# A minibinder at a charged surface of TIM50

How does a small protein grip a surface where arginines and lysines lie among aromatic rings and loops? Charged groups are comfortable in water, and a binder has to compensate for any water it displaces. That was the problem posed by this site on plant TIM50, a subunit of the mitochondrial inner membrane import translocase.

Here is the target: MAEGKSTDSSLKLKSVINDDDSKDNEEDKGDLPDDLSLEKISLKVPKKKLLILCLGGLLCHRVCIRRGSGNVQTNRRPDASYGSFKVYKRPFCDDFVKFCFERFEVGIWSSAREWYMNDALDGVMRGFRSKLLFAWDQDRCTDSGFKTLENKKKPIFLKQFKQLSALSWCKGQDTSLNTLLIDNDPYKSLLNPSHTAIFPDEYTVDCATDSALGPEGDLRVFLEGLADAKDVPSYVKDHPFGNPAITPLHPDWDFYSKIVRRHSKEPIVN

And here is the starting binder, 76 residues long: SEDERIIEMVQRSGDLFDRMLDLFDLLENSGDSDAFEAILRELPISDEEKRAFSAWLRRLAETGEFEDILDQILQK

Co-folded model of the target and the binder:
């Protein structure tokens, strides 16, 4: 499904088992360190926050090429072409990706089908793909059963943090405190804790002067502060970014609340 | 619905998606019936699916809804 297999959640934490019951020898470095040490090292070392990125609209713009008039006209040469699609990387994408891996654990989560996500992924990641904690496609999203308000044929897929429990990285921690989701569409985080996502405006290739990912760009600066913050929700609350989350104050809350009720389920009777 | 079933079918692979684009382009730009039928004939789907697919594409051309369908299928 995701690329989670490429790294390994099979790694064991390295740590010292503090029961003095066993360790009085020097030559055990092969056994105990192999299994328990990896787990204990992970528990002792503060983990970087997890940054979950989408692809289109954030890191690139993918243009479907139809004969006649395509969706977007541009004179810019695409960075890649796959089948019927051209991929245009957002300005500063490579430097931004490098920054993300220096400061965060990074996952990719796209609401696209696997073949469509994979066509762009290697070019956008430029050699960093093997360092991703995961690369998830539509199969990991929750199909809400509803369609968007702006396109009544487009399904609303949700990116629920509960899916993160499949990752060994999440063992023993509350991911709502150290994980940020970035997506252009506020509804993607509808079932996640407050202040765990930001929603930048969509990038398209006709934005020739876009600099949001650059060293002084607003998204880059936001993330530099986040990397050092105490926790994600406090930082996001204090530093609003992009479009607002969907809350009961949203003009269309009557619609979005239906999605929340369908998926919150816990019948009161139990 | 039948439309949702066809939409799921064309998303099974990039090849089927690309053939949908080719077929719709033939309908909209040239009307080349021979080329359309040649591509449709070679799709690895059943004859019933081919008939439903062809009818669906023609409906999209009549209603002008193809771009909305692309937005439905292509998540960012």
């Amino acid at each position: 499904m995701a690329e989670g297999k490429s790294t390994d959640s099979s790694l064991k934490l390295k740590s010292v088992i503090n029961d003095d019951d066993s360790k009085d020898n020097e030559e055990d470095k092969g056994d105990l360190p192999d299994d328990l040490s990896l787990e204990k090292i992970s528990l002792k070392v503060p983990k970087k926050k997890l940054l979950i990125l989408c692809l289109g609209g954030l890191l690139c713009h993918r243009v479907c090429i139809r004969r006649g008039s395509g969706n977007v006209q541009t004179n810019r040469r695409p960075d890649a072409s796959y089948g019927s699609f051209k991929v245009y990387k957002r300005p500063f994408c490579d430097d931004f990706v490098k920054f993300c891996f220096e400061r965060f654990e990074v996952g990719i989560w796209s609401s696209a089908r696997e073949w469509y996500m994979n066509d762009a992924l290697d070019g956008v990641m430029r050699g960093f793909r093997s360092k991703l904690l995961f690369a998830w496609d539509q199969d990991r999203c929750t199909d809400s059963g509803f369609k968007t308000l702006e396109n009544k044929k487009k399904p609303i897929f949700l990116k629920q943090f509960k899916q993160l429990s499949a990752l060994s990285w999440c063992k023993g921690q509350d991911t709502s405190l150290n994980t940020l989701l970035i997506d252009n569409d506020p509804y993607k985080s509808l079932l996640n804790p407050s202040h765990t996502a930001i929603f930048p405006d969509e990038y398209t290739v006709d934005c020739a002067t876009d600099s949001a990912l650059g060293p002084e760009g607003d998204l880059r600066v936001f993330l530099e502060g986040l990397a050092d913050a105490k926790d994600v929700p406090s930082y996001v609350k204090d530093h609003p970014f992009g479009n607002p989350a969907i809350t009961p104050l949203h003009p269309d809350w009557d619609f979005y609340s239906k999605i929340v009720r369908r998926h919150s389920k816990e019948p009161i009777v139990n | 619905s039948e439309d949702e079933r066809i939409i799921e079918m064309v998303q099974r692979s990039g090849d089927l998606f690309d053939r949908m684009l080719d077929l719709f382009d033939l309908l909209e730009n040239s009307g080349d019936s021979d080329a359309f039928e040649a591509i449709l004939r070679e799709l690895p789907i059943s004859d019933e699916e081919k008939r439903a697919f062809s009818a669906w594409l023609r409906r999209l051309a009549e209603t002008g809804e193809f771009e909305d369908i692309l937005d439905q299928i292509l998540q960012k």

All structures and binding outcomes were computed, and none was measured. Each variant was made from the best design so far, which I'll call the parent.

## Helix 5 and the tail

Let's begin with Glu67→Thr and Asp68→His. The binder's Glu67 formed a salt bridge with target Arg66, while Asp68 grazed target Asn151. Introduced into the binder, these substitutions compromised predicted affinity. Thr67 rested against target Ser69, and His68 found no lasting partner. Removing two negative charges beside a basic surface probably hurt.

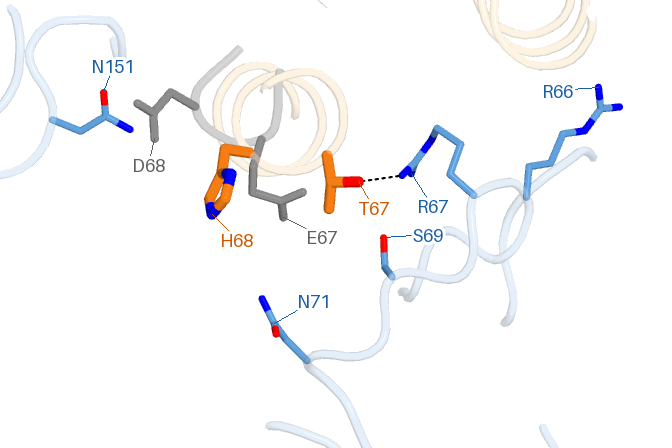
Glu67→Thr and Asp68→His, with old side chains gray, new ones orange, and target residues, including Arg66, Ser69 and Asn151, blue. The close-ups each come from a single predicted structure, whose polar contacts are dashed; a bond that most other predictions lack is treated as absent in the text.

Next came Gln75→Gly and Lys76→Asp. Gln75 touched target Ser111, Ala112 and Phe157, while Lys76 bridged to target Asp185 but lay near the like charge of target Lys154. With both applied, binding was expected to weaken. Asp76 paired with target Arg62, but Gly75 made only a backbone hydrogen bond to Ser111, and the binder shifted. Losing the glutamine side chain may have outweighed the new pairing.

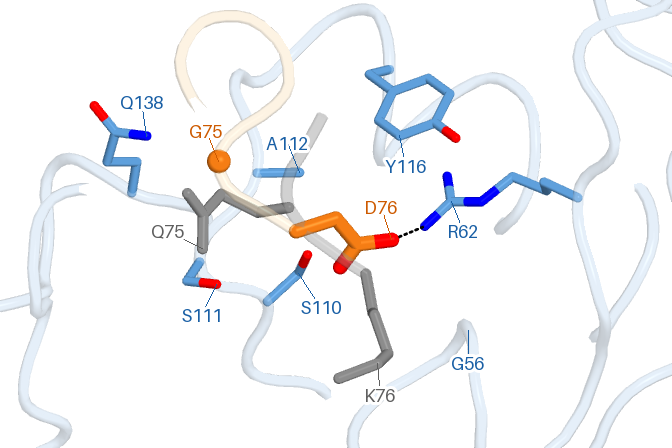
Gln75→Gly and Lys76→Asp near target Arg62, Ser111, Ala112 and Tyr116.

Leu74→Arg and Gln75→Met replaced that same glutamine and a leucine nestled against target Cys64, Phe85 and Tyr116. Benchmarked against the parent, this variant ranked lower for predicted binding. Met75 reached target Ala112 and Tyr116, but Arg74 merely brushed target Lys154. A charged side chain presumably suited the leucine's hydrophobic patch poorly.

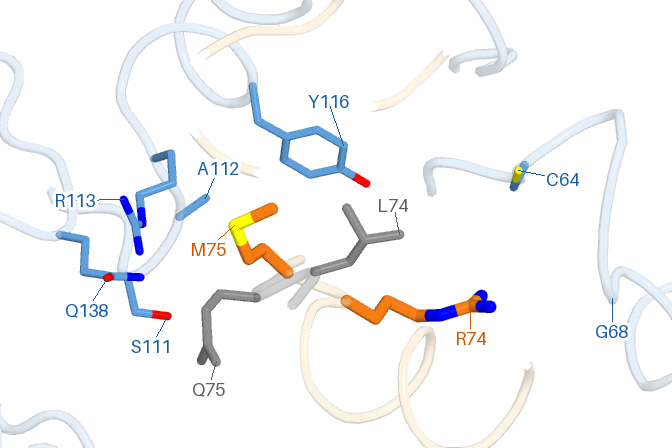
Leu74→Arg and Gln75→Met near target Cys64, Ala112 and Tyr116.

## Helices 1 and 2

Now consider Ser13→Thr and Asp25→Glu. Ser13 skimmed target Trp115, and Asp25 bonded to both the side chain and backbone of target Arg67. The modelled interaction kept roughly the parent's strength, and the parent was retained. Thr13 stayed peripheral, Glu25 switched to target Arg66, and binder Glu28 picked up Arg67. The acids seemed simply to trade partners.

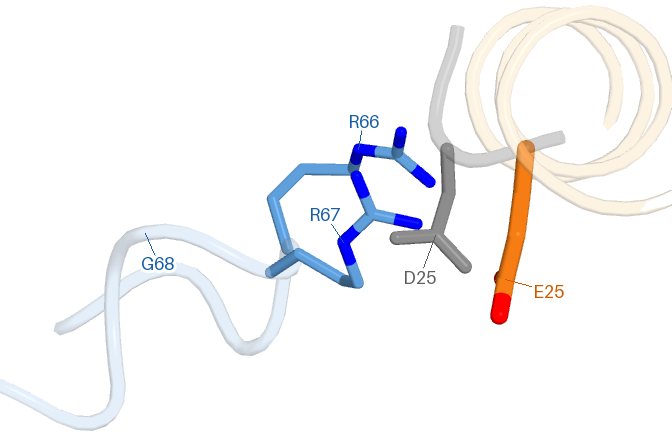
Asp25→Glu beside target Arg66, Arg67 and Gly68.

Gln11→Tyr came with Glu28→Asp. Gln11 leaned on target Arg113, its backbone hydrogen-bonded to target Trp115, while Glu28 hardly reached target Arg66. The pair lowered predicted affinity. Tyr11 preserved the glutamine's contacts and Asp28 gained a bridge to target Arg67, although binder Phe24 left Arg66. These contacts offered no clear explanation.

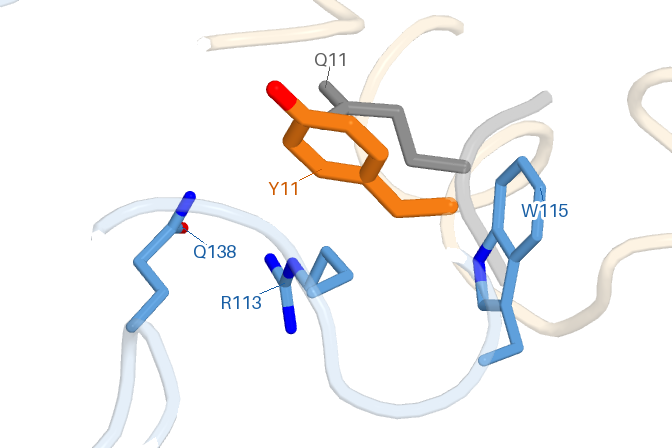
Gln11→Tyr beside target Arg113, Trp115 and Gln138.

## The tail and the first two helices

Gln11→Ser and Lys76→Glu revisited the glutamine against target Arg113 and the lysine near target Asp185 and Lys154. With these applied, contact with the target was predicted to strengthen, and this variant became the parent. Ser11 kept the backbone bond to target Trp115. Glu76 formed a salt bridge with target Arg62 and a hydrogen bond with target Tyr116, while binder Asp22 and Glu28 engaged target Arg66 and Arg67. Charge reversal plausibly helped, though neither substitution was tested alone, and an acid at 76 had not sufficed alongside Gly75.

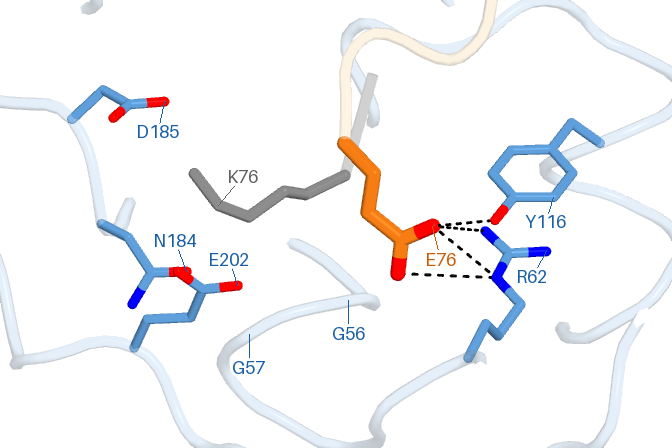
Lys76→Glu among target Gly56, Arg62, Tyr116 and Asp185.

On that parent came Asp18→Glu and Gln75→Asn. Asp18 hydrogen-bonded to target Ser84, and Gln75 now contacted target Ser111, Lys154, Pro155 and Phe157. The variant ranked higher for predicted binding, so both substitutions were carried forward. Glu18 bridged to target Arg66 and bonded to Ser84's backbone and side chain. Asn75 added hydrogen bonds to Ser111 and the backbone of target Ala112, and binder Arg12 paired with target Asp139. Lengthening one side chain and shortening the other probably placed their polar groups better.

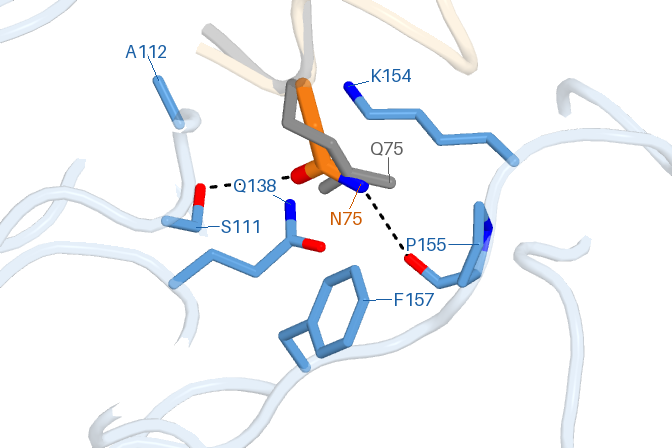
Gln75→Asn among target Ser111, Ala112, Lys154, Pro155 and Phe157.

What about Asp22→Glu and Asp25→His? Both aspartates formed salt bridges with target Arg66, and Asp25 also reached target Arg67. The computed interaction held about the same strength, leaving the parent in place. Both new residues only grazed Arg66. Perhaps the lost bridges had been worth little in competition with water.

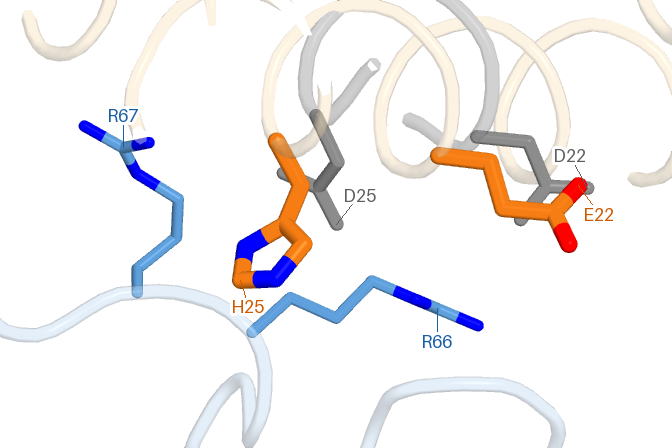
Asp22→Glu and Asp25→His beside target Arg66 and Arg67.

Glu18→Asp and Glu76→Leu changed the partners of target Arg66 and Arg62, respectively. Together they compromised predicted affinity. Asp18 still bonded to target Ser84 and Leu76 touched target Tyr116, but both salt bridges vanished. One side chain apparently lacked the reach, and the other the charge.

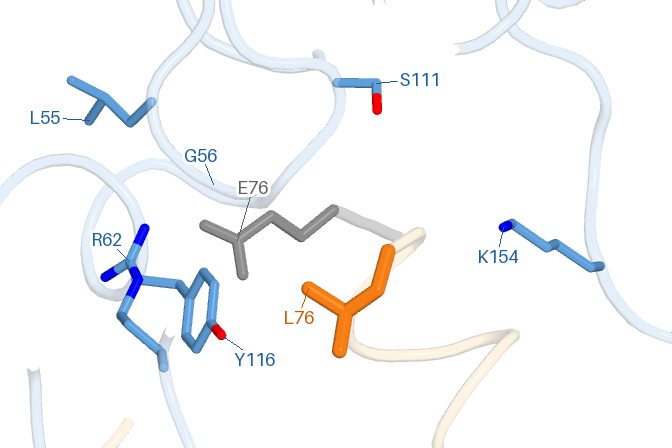
Glu76→Leu near target Gly56, Arg62 and Tyr116.

## Along helix 5

Then came Gln72→Trp and Glu76→His. Gln72 lay against target Lys153, and Glu76 held target Gly56, Arg62 and Tyr116. With this pair, binding was expected to weaken. Trp72 spread across target Lys153, Lys154 and Pro155, while His76 turned toward target Ser111, Gln138 and Phe157. The added contacts may not have repaid the lost Arg62 bridge.

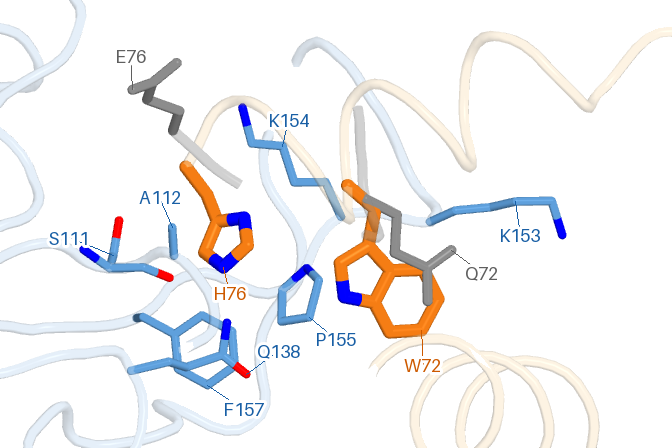
Gln72→Trp and Glu76→His near target Ser111, Gln138, Lys153 and Phe157.

Ser11→Tyr was paired with Glu67→Ser. Ser11 contacted target Arg113 and Trp115, while Glu67 now bridged to target Arg67 and hydrogen-bonded to target Ser69. Against the parent, this variant ranked far lower for predicted binding. Tyr11 kept the serine's contacts, but Ser67 lost both bonds, and binder Arg12 left target Asp139. Lost charge pairing was a plausible cause, though the tyrosine's bulk could have contributed.

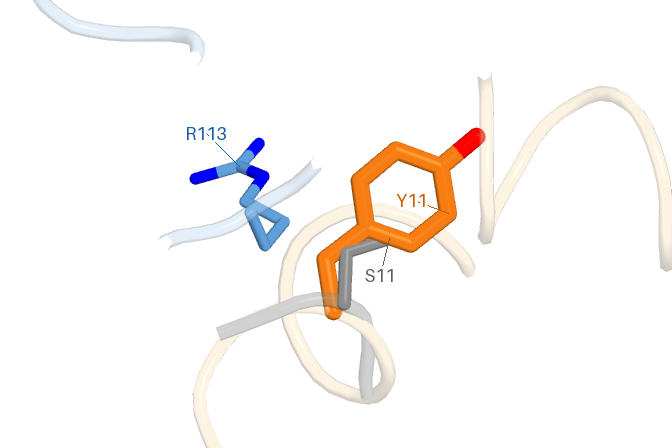
Ser11→Tyr beside target Arg113.

Take Glu18→Ile and Asp71→Tyr. Glu18 engaged target Arg66, Gly83 and Ser84, and Asp71 bonded to target Asn151 and Lys154. The modelled interaction lost a great deal of strength. Ile18 touched only target Tyr82, while Tyr71 kept the Asn151 hydrogen bond without the Lys154 salt bridge. Nonpolar bulk seemed a poor replacement for these two carboxylates.

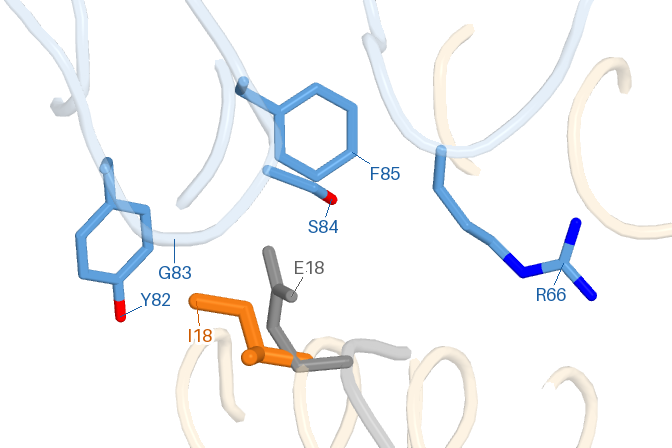
Glu18→Ile near target Arg66, Tyr82, Gly83 and Ser84.

Phe66→Trp and Glu76→Tyr altered a ring lying against target Arg67 and the acid paired with target Arg62. Once they were introduced, predicted affinity fell. Trp66 stayed on Arg67, though binder Glu67 lost its bridge there, and Tyr76 retained only the contact with target Tyr116. Again, the missing terminal glutamate was a likely contributor.

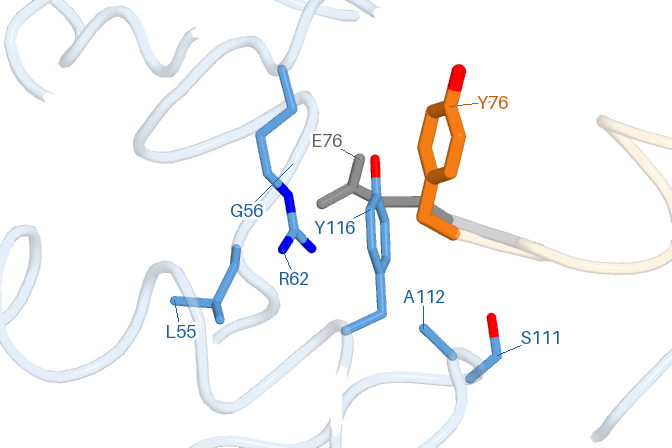
Glu76→Tyr near target Gly56, Arg62 and Tyr116.

Ile73→Arg and Leu74→Phe replaced an isoleucine that skimmed target Arg113 and the leucine seated among target Phe85, Trp115 and Tyr116. With both applied, the grip was predicted to loosen. Arg73 touched target Lys153 and Pro155 but approached the positive charge of target Lys147, and Phe74 scarcely met Tyr116. Repulsion, a poorly fitting ring, or both could explain it.

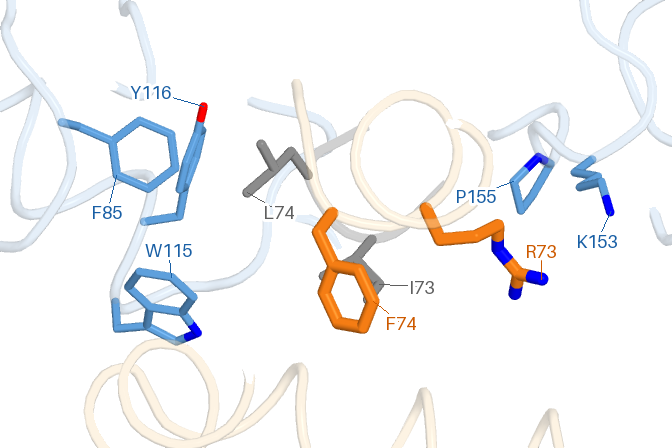
Ile73→Arg and Leu74→Phe near target Phe85, Trp115, Tyr116 and Lys153.

## The face of helix 2

Here we have Gly14→Phe and Glu28→Phe. Gly14 lay just within reach of target Trp115, and Glu28 bridged to target Arg67. The variant ranked below the parent for predicted binding. Phe14 met target Gly83 and Trp115, but Phe28 had no stable partner, and binder Ser11 and Arg12 lost contacts. The ring at 14 may have displaced its neighbours, compounding the lost bridge.

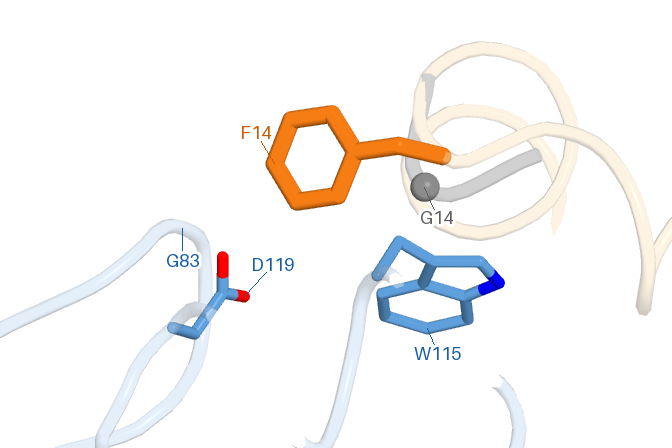
Gly14→Phe near target Gly83, Trp115 and Asp119.

Leu21→Phe and Asp68→Thr changed residues resting on target Arg66 and Asn151, respectively. The computed interaction lost strength against the parent. Phe21 reached target Cys64, Arg66, Arg67 and Ser84, yet Thr68 lost the backbone bond to Asn151, and binder Asp71 parted from target Lys154. Losses along helix 5 probably outweighed the ring's broader contact.

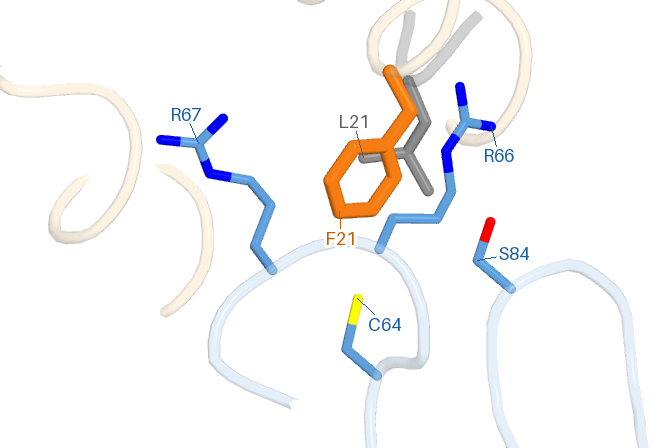
Leu21→Phe among target Cys64, Arg66, Arg67 and Ser84.

## The whole interface

The best design combined Gln11→Ser, Asp18→Glu, Gln75→Asn and Lys76→Glu. It ranked far above the start for predicted binding, with a confidently modelled interface.

Its sequence was: SEDERIIEMVSRSGDLFERMLDLFDLLENSGDSDAFEAILRELPISDEEKRAFSAWLRRLAETGEFEDILDQILNE

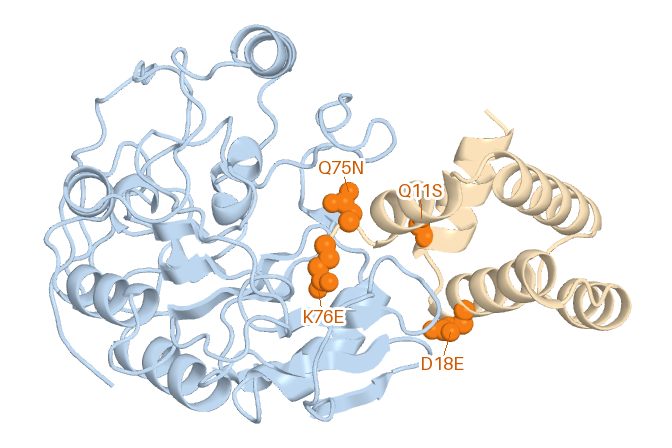
The final complex, with the target pale blue, the binder pale orange, and side chains that differ from the start as orange spheres.

So what did this target want? Substitutions came in pairs, so individual preferences remained inferences. The predictions favored well-placed acids on the binder: glutamate at 18 for target Arg66 and Ser84, glutamate at 76 for target Arg62, and carboxylates at 67 and 71 for target Arg67 and Lys154. The acids at binder positions 22 and 25 appeared more negotiable.

The predictions also favored leucine at 74, which shared the target's aromatic patch with the binder's unvaried Phe17, along with a compact amide at 75 beside target Ser111 and a small side chain at 11. They disfavored arginine at 73 or 74, neutral replacements for Glu76, and new or larger aromatic rings, even where those rings touched more of the target.